# Reading a binder interface: a PadR N-terminal domain

The target is a transcription regulator PadR N-terminal domain-containing protein from Photobacterium.

Target sequence: MSNLQIVLLSQLKNHCHTGYDITKLIQHSPWKASHQQVYRELARLEASGCVSIEEVMQQGKPDKKVYSLTDLGRKMLAEAESQQPAIRKFQDDASAMLFLKQPGYYQSMKSEIEQRIAAIEAERASCTEALLLLSLDREQRLLEADAQWCQGVVRAFASGLTQAA

Starting binder sequence: SLEEILEEHEEVFEQERRERRESGDEDDEEEFAQEFGQEMYQDVKDEIGLTEENEEIVKQYMNEVFLP

The two are predicted to dock like this:
């Protein structure tokens, strides 16, 4: 079961929702998805029997579509609770760029990180969503560590520690 | 196709815009519409790839459908 499927089924656990309700909830959550990704995945979940769609009659207008969790969907969500964690790999673009031994990349990366930290601090000040706050806290802590690393790389390149190779 | 992606995004946009208004949500409609336009742009990029021609078509569609 994908992470987006877990998120969507979780939103339906206690309440039925329209597609708009779901996309609005996701905008204020740790998991970002486009409106199209949400609707496509809801259609897949309905086709597999994990979600049902009810059309609610409206006066003189097209029926409103309301999504609900089925018994099968509840079972699938309960099975996801036993998923084992995986930790992040530290093999990314920044790791590869070390071979180029150019301090400018890491100076720019540190500047971008500092801008993102400032944006996170602003977002946290106005945020009331507990799960999003946990996610923003995690991101800020990781970014602070990466900024310190970038500074260390710049110092290492400036000191000539990497020039002998 | 490009046309299918554009039509699909417009359909979802109109459905959500209607549901948003029915819920009494007073959020900025321009920001809401801009989000949809950006999603459409990204889907065209990811699924078809952006050329100068495709990008111009997408930008014109965004201005006509999603923006006032």
């Amino acid at each position: 079961m994908s992470n987006l499927q877990i998120v969507l089924l979780s939103q339906l656990k206690n309440h039925c929702h329209t597609g708009y309700d779901i996309t609005k909830l996701i905008q204020h959550s740790p998991w970002k998805a486009s409106h199209q990704q949400v609707y496509r995945e809801l259609a897949r979940l309905e086709a597999s029997g994990c979600v049902s769609i009810e059309e609610v009659m409206q006066q003189g207008k097209p029926d409103k579509k309301v999504y609900s969790l089925t018994d099968l969907g509840r079972k699938m969500l309960a099975e996801a609770e036993s998923q084992q964690p995986a930790i992040r790999k530290f093999q990314d673009d920044a790791s590869a760029m070390l071979f180029l031994k150019q301090p400018g990349y890491y100076q720019s990366m540190k500047s971008e990180i500092e801008q993102r930290i400032a944006a996170i601090e602003a977002e946290r000040a106005s945020c009331t969503e507990a799960l999003l706050l946990l996610s923003l806290d995690r991101e800020q802590r990781l970014l602070e560590a990466d900024a310190q690393w970038c500074q260390g790389v710049v110092r290492a390149f400036a000191s000539g520690l990497t020039q002998a190779a | 196709s490009l046309e299918e992606i554009l039509e699909e995004h417009e359909e979802v946009f109109e459905q959500e815009r209607r549901e948003r208004r029915e819920s009494g949500d007073e959020d900025d409609e321009e920001e809401f519409a801009q989000e949809f336009g950006q999603e459409m742009y990204q889907d065209v990029k990811d699924e078809i790839g952006l050329t100068e021609e495709n990008e111009e078509i997408v930008k014109q569609y965004m201005n006509e459908v999603f923006l006032p």

Everything below, structures and outcomes alike, is computed by a structure prediction model; none of it has been tested in an experiment.

## Helix 1, the loop and helix 2

What happens with arginine in place of Ser23, near the end of the binder's helix 1?

Result: The mutation is disfavored by the calculation, and the starting design remains the best so far. Ser23 only grazes the target's Tyr20, and the model finds no reliable placement for the variant. Arginine's much greater bulk may be hard to fit here.

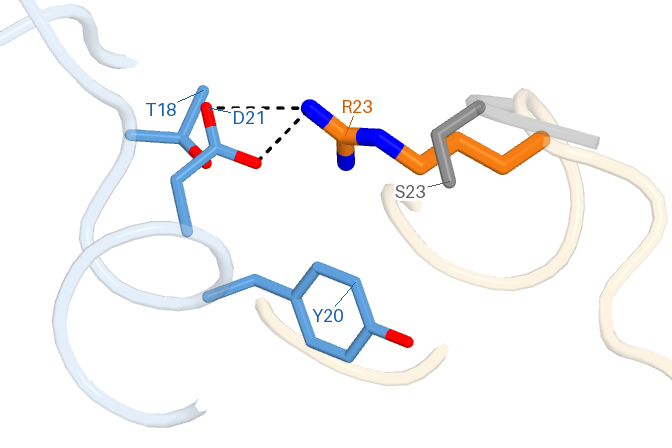
Close-up of arginine (orange) in place of the binder's Ser23 (gray), with the target's Thr18, Tyr20 and Asp21 in blue. Here and below, any dashes link polar atoms that lie close in one sampled model; only those that persist from model to model count as bonds in the text.

Next come four mutations together: isoleucine in place of Val12 (helix 1), glutamine in place of Asp25 (loop), and arginine in place of Glu35 and proline in place of Glu39 (both helix 2). How does the set fare?

Result: The modelled interaction gets weaker, so the set is dropped. Val12 lies against the target's Gln36 and Tyr39, Asp25 pairs with Lys24 and hydrogen-bonds to Tyr20, Glu35 hydrogen-bonds to Gln27, and Glu39 holds the backbone of His35. None of these can be placed with confidence in the variant. Proline tends to break helices, which may contribute.

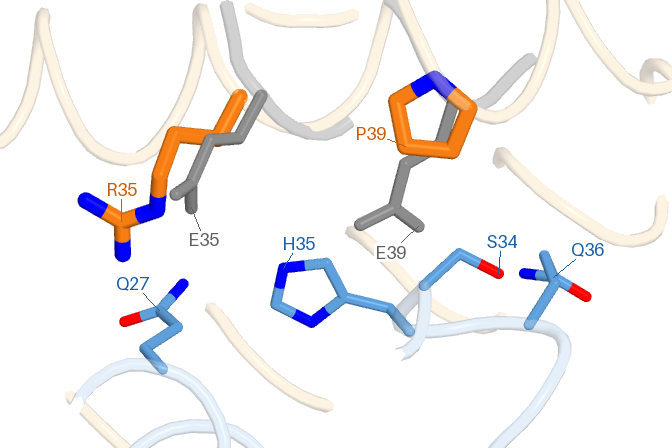
Close-up of proline and arginine in place of the binder's Glu39 and Glu35, laid onto the earlier design's pose, with the target's Gln27, Ser34, His35 and Gln36.

Consider aspartate in place of Glu19 (helix 1), valine in place of Asp27 (loop), and tyrosine in place of both Phe36 and Glu47 (helix 2). Better or worse?

Result: This combination is disfavored by the calculation and goes no further. Glu19 touches the target's Thr18 and hydrogen-bonds to the backbone of Tyr20; Phe36 rests on His35, Glu47 pairs with Arg40, and Asp27 has no lasting contact. The variant's pose is too uncertain to show what replaces them. Aspartate's shorter side chain may reach less well at position 19.

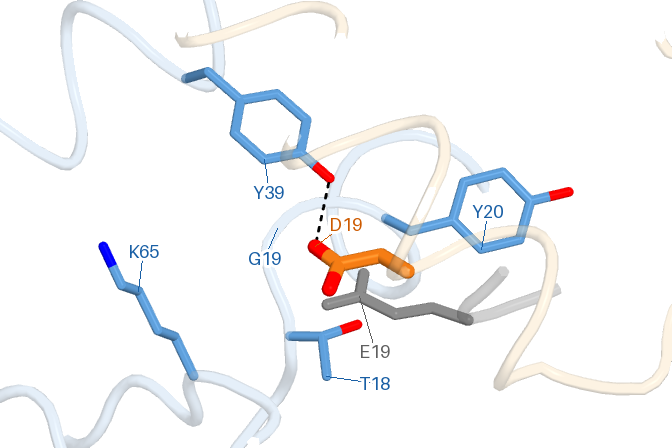
Close-up of aspartate in place of the binder's Glu19, with the target's Thr18, Gly19, Tyr20, Tyr39 and Lys65.

Now the mutations are leucine in place of Glu8, tyrosine in place of Arg20, leucine in place of Phe32 and phenylalanine in place of Glu39. The first two are in helix 1, the others in helix 2. What is the effect?

Result: A weaker modelled interaction, and the starting design is kept. The old contacts are a salt bridge from Glu8 to the target's Arg40, Arg20 and Phe32 against Tyr20, and Glu39 on Ser34 and His35. No dependable new pose emerges. Phenylalanine's side chain cannot form Glu39's hydrogen bond to the His35 backbone, one possible cause among four changes.

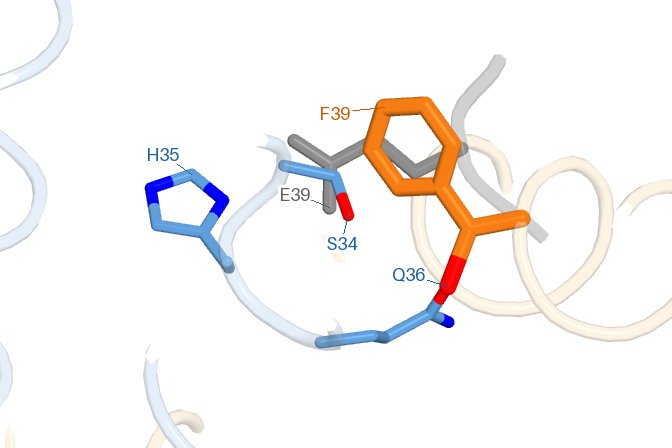
Close-up of phenylalanine in place of the binder's Glu39, with the target's Ser34, His35 and Gln36.

What if glutamine alone stands in place of Glu8, early in helix 1?

Result: The calculation barely distinguishes the two designs, and the starting one is retained. Glu8 forms a salt bridge with the target's Arg40, which neutral glutamine cannot do. That bridge may therefore matter little to the prediction, though the variant's own pose is unclear.

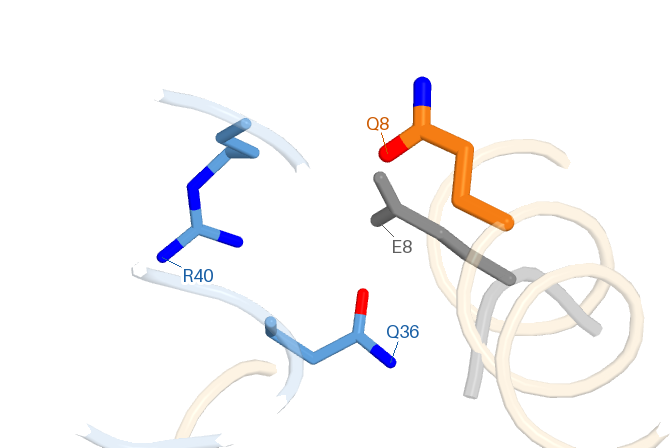
Close-up of glutamine in place of the binder's Glu8, with the target's Gln36 and Arg40.

## Helix 1 beside the target's lysines

What does alanine in place of Glu22, late in helix 1, do on its own?

Result: The mutation is strongly favored by the calculation and becomes the best design so far. Glu22 lies loosely near the target's Gln58, Lys61 and Lys64; Ala22 lies just as loosely near Asp63 and Lys64. Elsewhere, Gln15 now meets Lys65, and Glu19 reaches Lys64 and Tyr39, while Asp43 loses its salt bridge with Arg40 and Glu35 its bond to Gln27. These contacts do not fully explain so large a gain; alanine's small size may let the helix settle differently.

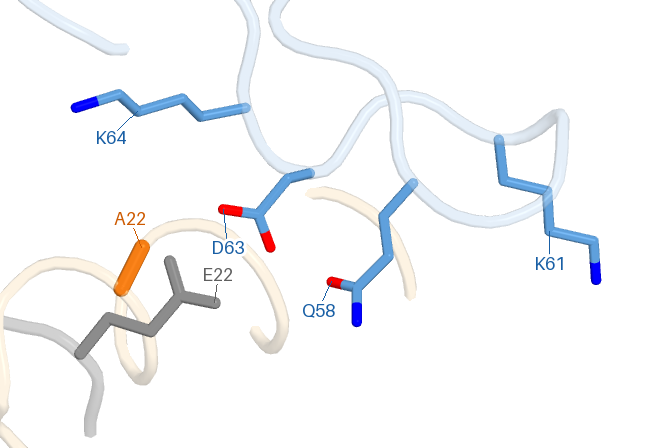
Close-up of alanine in place of the binder's Glu22, with the target's Gln58, Lys61, Asp63 and Lys64.

With Ala22 in place, try aspartate in place of both Glu19 and Glu39, tryptophan in place of Phe36, and asparagine in place of Asp43. What follows?

Result: The modelled interaction gets much weaker, and the Ala22 design stands. Asp19 keeps a hydrogen bond to the target's Tyr39 but loses Thr18, Lys64 and the backbones of Tyr20 and Lys65. Asp39 loses its hold on Ser34 and His35. Trp36 still covers His35 and adds Gln36, to which Asn43 also hydrogen-bonds. Aspartate is shorter than glutamate, which probably explains the lost reach.

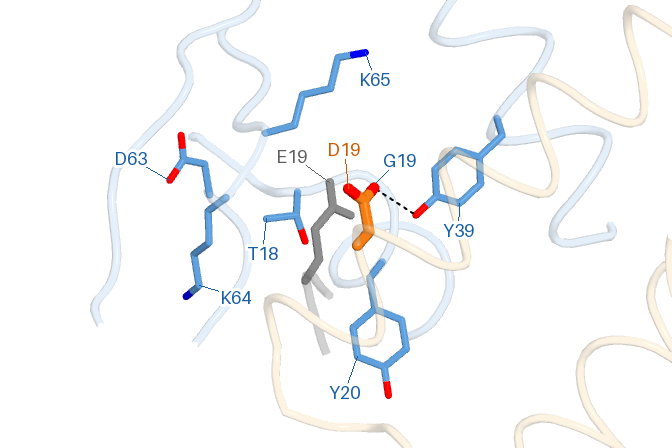
Close-up of aspartate in place of the binder's Glu19, with the target's Thr18, Gly19, Tyr20, Tyr39, Asp63, Lys64 and Lys65.

How about four larger side chains in helix 1: leucine in place of Val12, tyrosine in place of Gln15, and tryptophan in place of Glu16 and Glu19?

Result: The set is strongly disfavored by the calculation and is not carried forward. Glu16 touches the target's Tyr20, His35 and Tyr39 and hydrogen-bonds to Thr23 and His35; Glu19 has its own polar network, Val12 meets Gln36 and Tyr39, and Gln15 meets Lys65. The variant has no trustworthy pose. Two bulky tryptophans may be too much to accommodate.

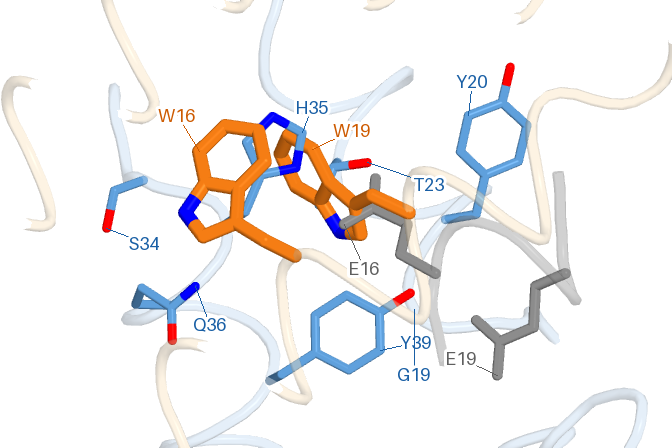
Close-up of tryptophan in place of the binder's Glu19 and Glu16, laid onto the earlier design's pose, with the target's Gly19, Tyr20, Thr23, Ser34, His35, Gln36 and Tyr39.

What changes with aspartate in place of Glu8, asparagine in place of Ser23 and Asp25, and leucine in place of Phe36?

Result: The modelled interaction becomes far weaker; the best design so far is unchanged. Asp25 hydrogen-bonds to the target's Tyr20 and pairs with Lys24, Phe36 covers His35, and Glu8 and Ser23 make only passing contact. No secure pose shows their replacements. Asparagine is neutral, so it cannot keep the salt bridge to Lys24.

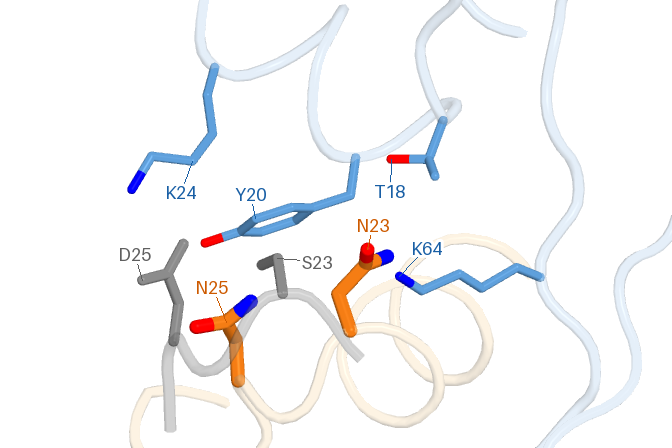
Close-up of asparagine in place of the binder's Asp25 and Ser23, with the target's Thr18, Tyr20, Lys24 and Lys64.

Take lysine in place of Ala22, leucine in place of Ser23 and Asp25, and serine in place of Phe32. Does the prediction improve?

Result: No, the calculation strongly disfavors this design, and Ala22 stays. Asp25 again gives up its links to the target's Tyr20 and Lys24, while the other three residues had only light contacts, and the new arrangement is unresolved. Leucine has neither the charge nor the polarity to replace Asp25.

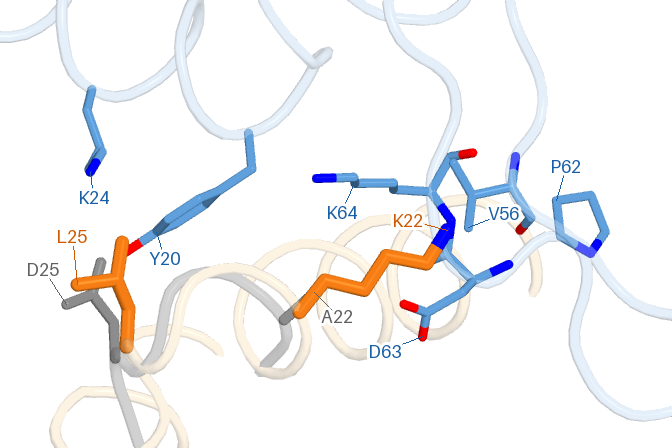
Close-up of leucine and lysine in place of the binder's Asp25 and Ala22, laid onto the earlier design's pose, with the target's Tyr20, Lys24, Val56, Pro62, Asp63 and Lys64.

## The middle of both helices

What comes of asparagine in place of His9, leucine in place of Glu16, lysine in place of Glu35 and methionine in place of Glu39?

Result: A much weaker modelled interaction, so none is adopted. Asn9 gains a hydrogen bond to the target's Gln36. Leu16 still touches Tyr20, His35 and Tyr39 but loses the hydrogen bonds to Thr23 and His35. Lys35 makes no lasting contact, and Met39 stays on Ser34 and His35 without the backbone bonds. Methionine's nonpolar side chain is a poor substitute for that bonding.

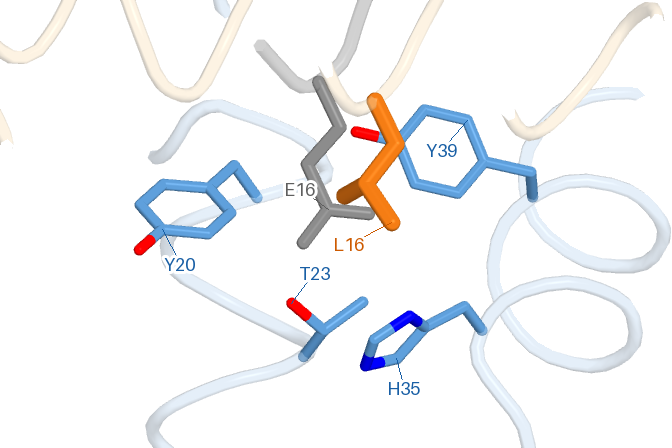
Close-up of leucine in place of the binder's Glu16, with the target's Tyr20, Thr23, His35 and Tyr39.

Would threonine in place of Glu19, tyrosine in place of Glu35 and Phe36, and arginine in place of Glu39 do better?

Result: They are strongly disfavored by the calculation, leaving the best design so far as it was. At stake are Glu19's bonds to the target's Tyr20 and Lys65 backbones, Glu35's bond to His35, Phe36's cover of His35, and Glu39's bonds to the backbones of His35 and Gln36. The variant's pose is not dependable. Arginine reverses the charge at position 39, a plausible handicap.

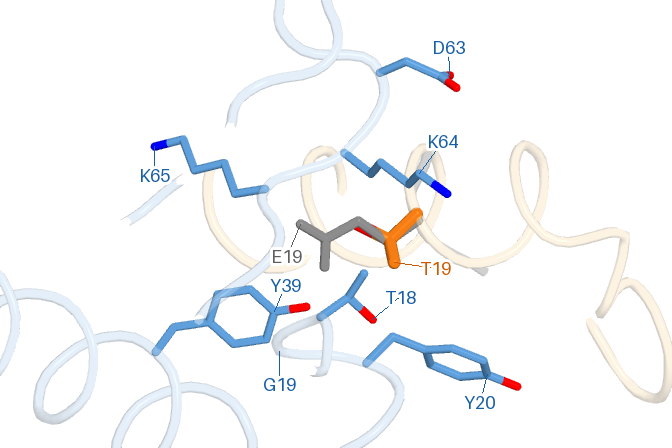
Close-up of threonine in place of the binder's Glu19, laid onto the earlier design's pose, with the target's Thr18, Gly19, Tyr20, Tyr39, Asp63, Lys64 and Lys65.

What about glutamine in place of Glu16, asparagine in place of Phe36, tryptophan in place of Glu39 and glutamate in place of Asp43?

Result: The modelled interaction is again far weaker, and the set is discarded. Glu16 and Glu39 lose well-defined bonding around the target's His35, Phe36 loses its place on that residue, and Asp43 had only a light touch on Gln36. No clear pose replaces them. Asparagine lacks phenylalanine's aromatic ring, which may matter beside His35.

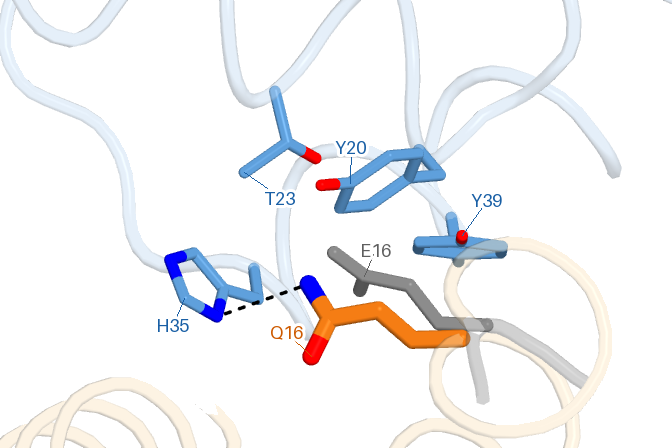
Close-up of glutamine in place of the binder's Glu16, with the target's Tyr20, Thr23, His35 and Tyr39.

Now combine asparagine in place of His9, isoleucine in place of Gln15, alanine in place of Glu16 and arginine in place of Glu47. Where does this lead?

Result: The combination is favored by the calculation, and all four mutations join the best design so far. Asn9 hydrogen-bonds to the target's Gln36; Ile15 moves from Lys65 to Tyr39; Ala16 keeps Tyr39 but gives up Tyr20, His35 and Thr23. Arg47 sits near Arg40 despite their like charges. Nonpolar Ile15 and Ala16 may suit the Tyr39 ring, but the gain cannot be assigned to any one change.

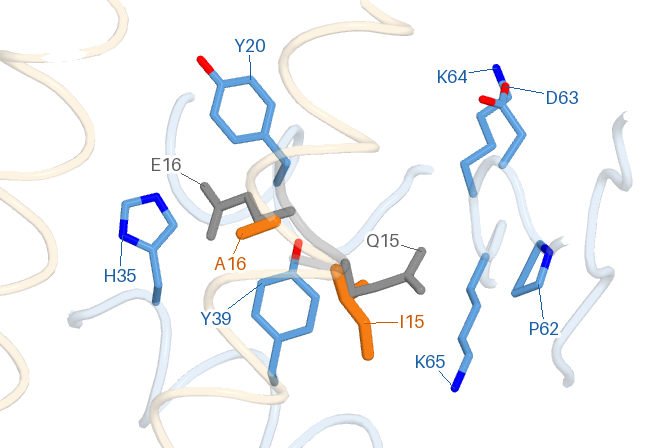
Close-up of alanine and isoleucine in place of the binder's Glu16 and Gln15, with the target's Tyr20, His35, Tyr39, Pro62, Asp63, Lys64 and Lys65.

From this new base, what do lysine in place of Glu19, glutamine in place of Arg20, glutamate in place of Asp27 and arginine in place of Glu39 do?

Result: They make the modelled interaction much weaker and are left out. Glu19 bonds to the target's Tyr39 and the backbones of Tyr20 and Lys65, Arg20 lies on Tyr20, Asp27 pairs with Lys24, and Glu39 bonds to His35. The replacements have no reliable pose. Lys19 would put a positive charge near Lys64 and Lys65, a likely source of repulsion.

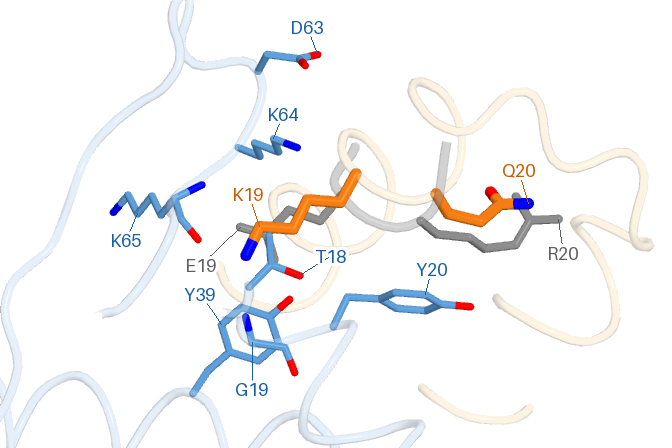
Close-up of lysine and glutamine in place of the binder's Glu19 and Arg20, laid onto the earlier design's pose, with the target's Thr18, Gly19, Tyr20, Tyr39, Asp63, Lys64 and Lys65.

## From Val12 to helix 2

What is the effect of tryptophan in place of Val12, leucine in place of Glu35, threonine in place of Phe36 and asparagine in place of Asp43?

Result: The design is strongly disfavored by the calculation, so Val12 and the rest remain. Trp12 reaches the target's Gln36, Tyr39 and Arg40 but leaves His35. Leu35 swaps a bond to Gln27 for contact with His35, Thr36 drops Gln36, and Asn43 loses the salt bridge to Arg40. Asn9 also loses Gln36. Neutral asparagine cannot form that salt bridge, which may be part of the cost.

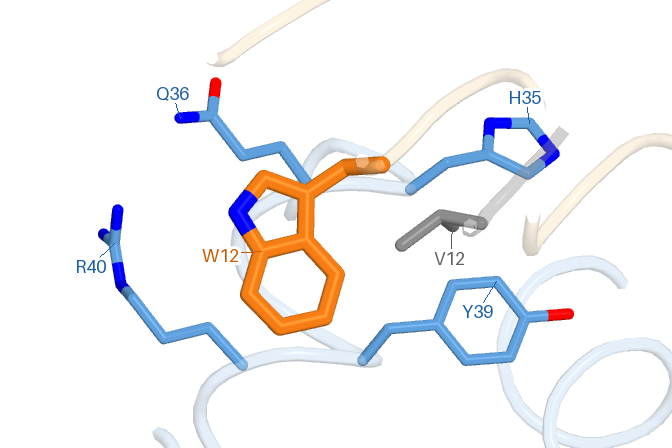
Close-up of tryptophan in place of the binder's Val12, with the target's His35, Gln36, Tyr39 and Arg40.

Try aspartate in place of Glu8, leucine in place of Val12, alanine in place of Ser23, and phenylalanine in place of Tyr61 in helix 3. How does this set rank?

Result: It is favored by the calculation and becomes the best design so far. Asp8 keeps the salt bridge to the target's Arg40, Leu12 touches Gln36, Tyr39 and Arg40, and Ala23 now rests on Tyr20. Position 61 has no lasting contact before or after. Glu19 loses Thr18 and the Tyr20 backbone, so not every change is a gain. Leucine's larger nonpolar surface may help, but the four are not separated.

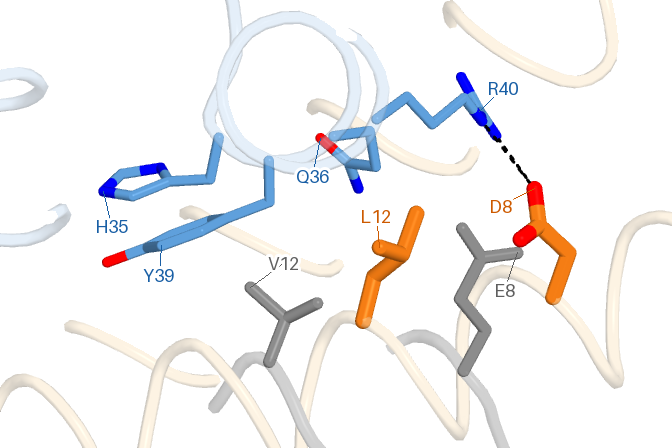
Close-up of leucine and aspartate in place of the binder's Val12 and Glu8, with the target's His35, Gln36, Tyr39 and Arg40.

Finally, what of valine in place of Ile15, alanine in place of Glu19, proline in place of Glu35 and aspartate in place of Glu39?

Result: The modelled interaction gets far weaker, and the previous design is kept. Ile15 and Glu19 both touch the target's Tyr39, Glu35 lightly meets Gln27 and His35, and Glu39 bonds to His35. The variant has no convincing pose. A proline within helix 2 may disturb the helix itself.

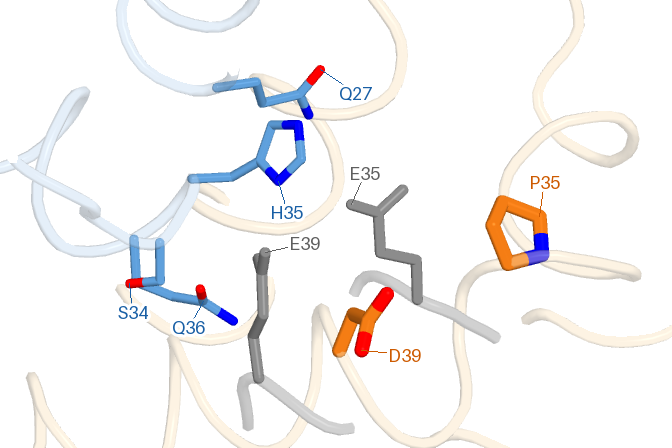
Close-up of aspartate and proline in place of the binder's Glu39 and Glu35, laid onto the earlier design's pose, with the target's Gln27, Ser34, His35 and Gln36.

## The whole interface

The overall best is the design carrying Asp8, Asn9, Leu12, Ile15, Ala16, Ala22, Ala23, Arg47 and Phe61, which the calculation favors strongly over the start.

Final binder sequence: SLEEILEDNEELFEIARRERRAAGDEDDEEEFAQEFGQEMYQDVKDRIGLTEENEEIVKQFMNEVFLP

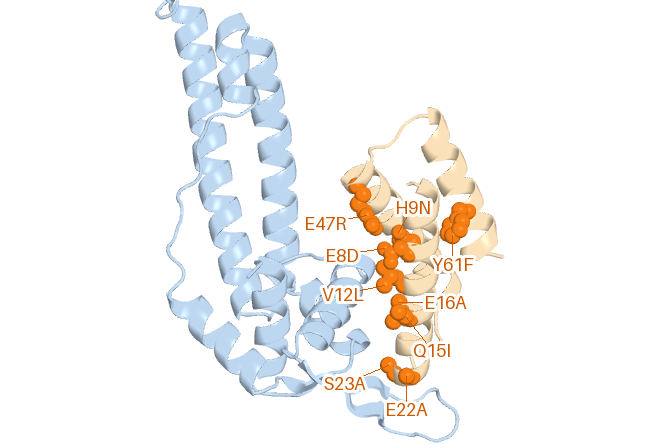
The whole final complex, with the target in pale blue, the binder in pale orange, and the side chains that differ from the start as orange spheres.

## What this target wants from a binder

The predictions favor a helix 1 with modest nonpolar side chains facing the target's Tyr39: Leu12, Ile15 and Ala16 in the final design. Leucine at position 12 also appears in a losing set, so its value depends on its company or remains unproven. Late in the helix, small residues are favored. Ala22 is the clearest lesson, because it was tested alone; Ala23 arrived with other changes, but arginine at that position lost on its own.

Keeping glutamate at positions 19 and 39 is also favored. Every set that replaced either one lost, whether with shorter, nonpolar or positively charged side chains, though neither was tested alone. Glu39 bonds to the target's His35, and Glu19 touches Tyr39. Phe36, an aromatic cover for His35, and Asp25, which bonds to Tyr20, follow the same pattern with the same doubt.

An acid at position 43 can pair with the target's Arg40. One at position 8 can too, but losing that charge alone hardly changed the prediction. The predictions advise against proline at positions 35 and 39, bulk at position 23, and positive charge at positions 19 and 39, with only the warning about position 23 resting on a mutation tested alone.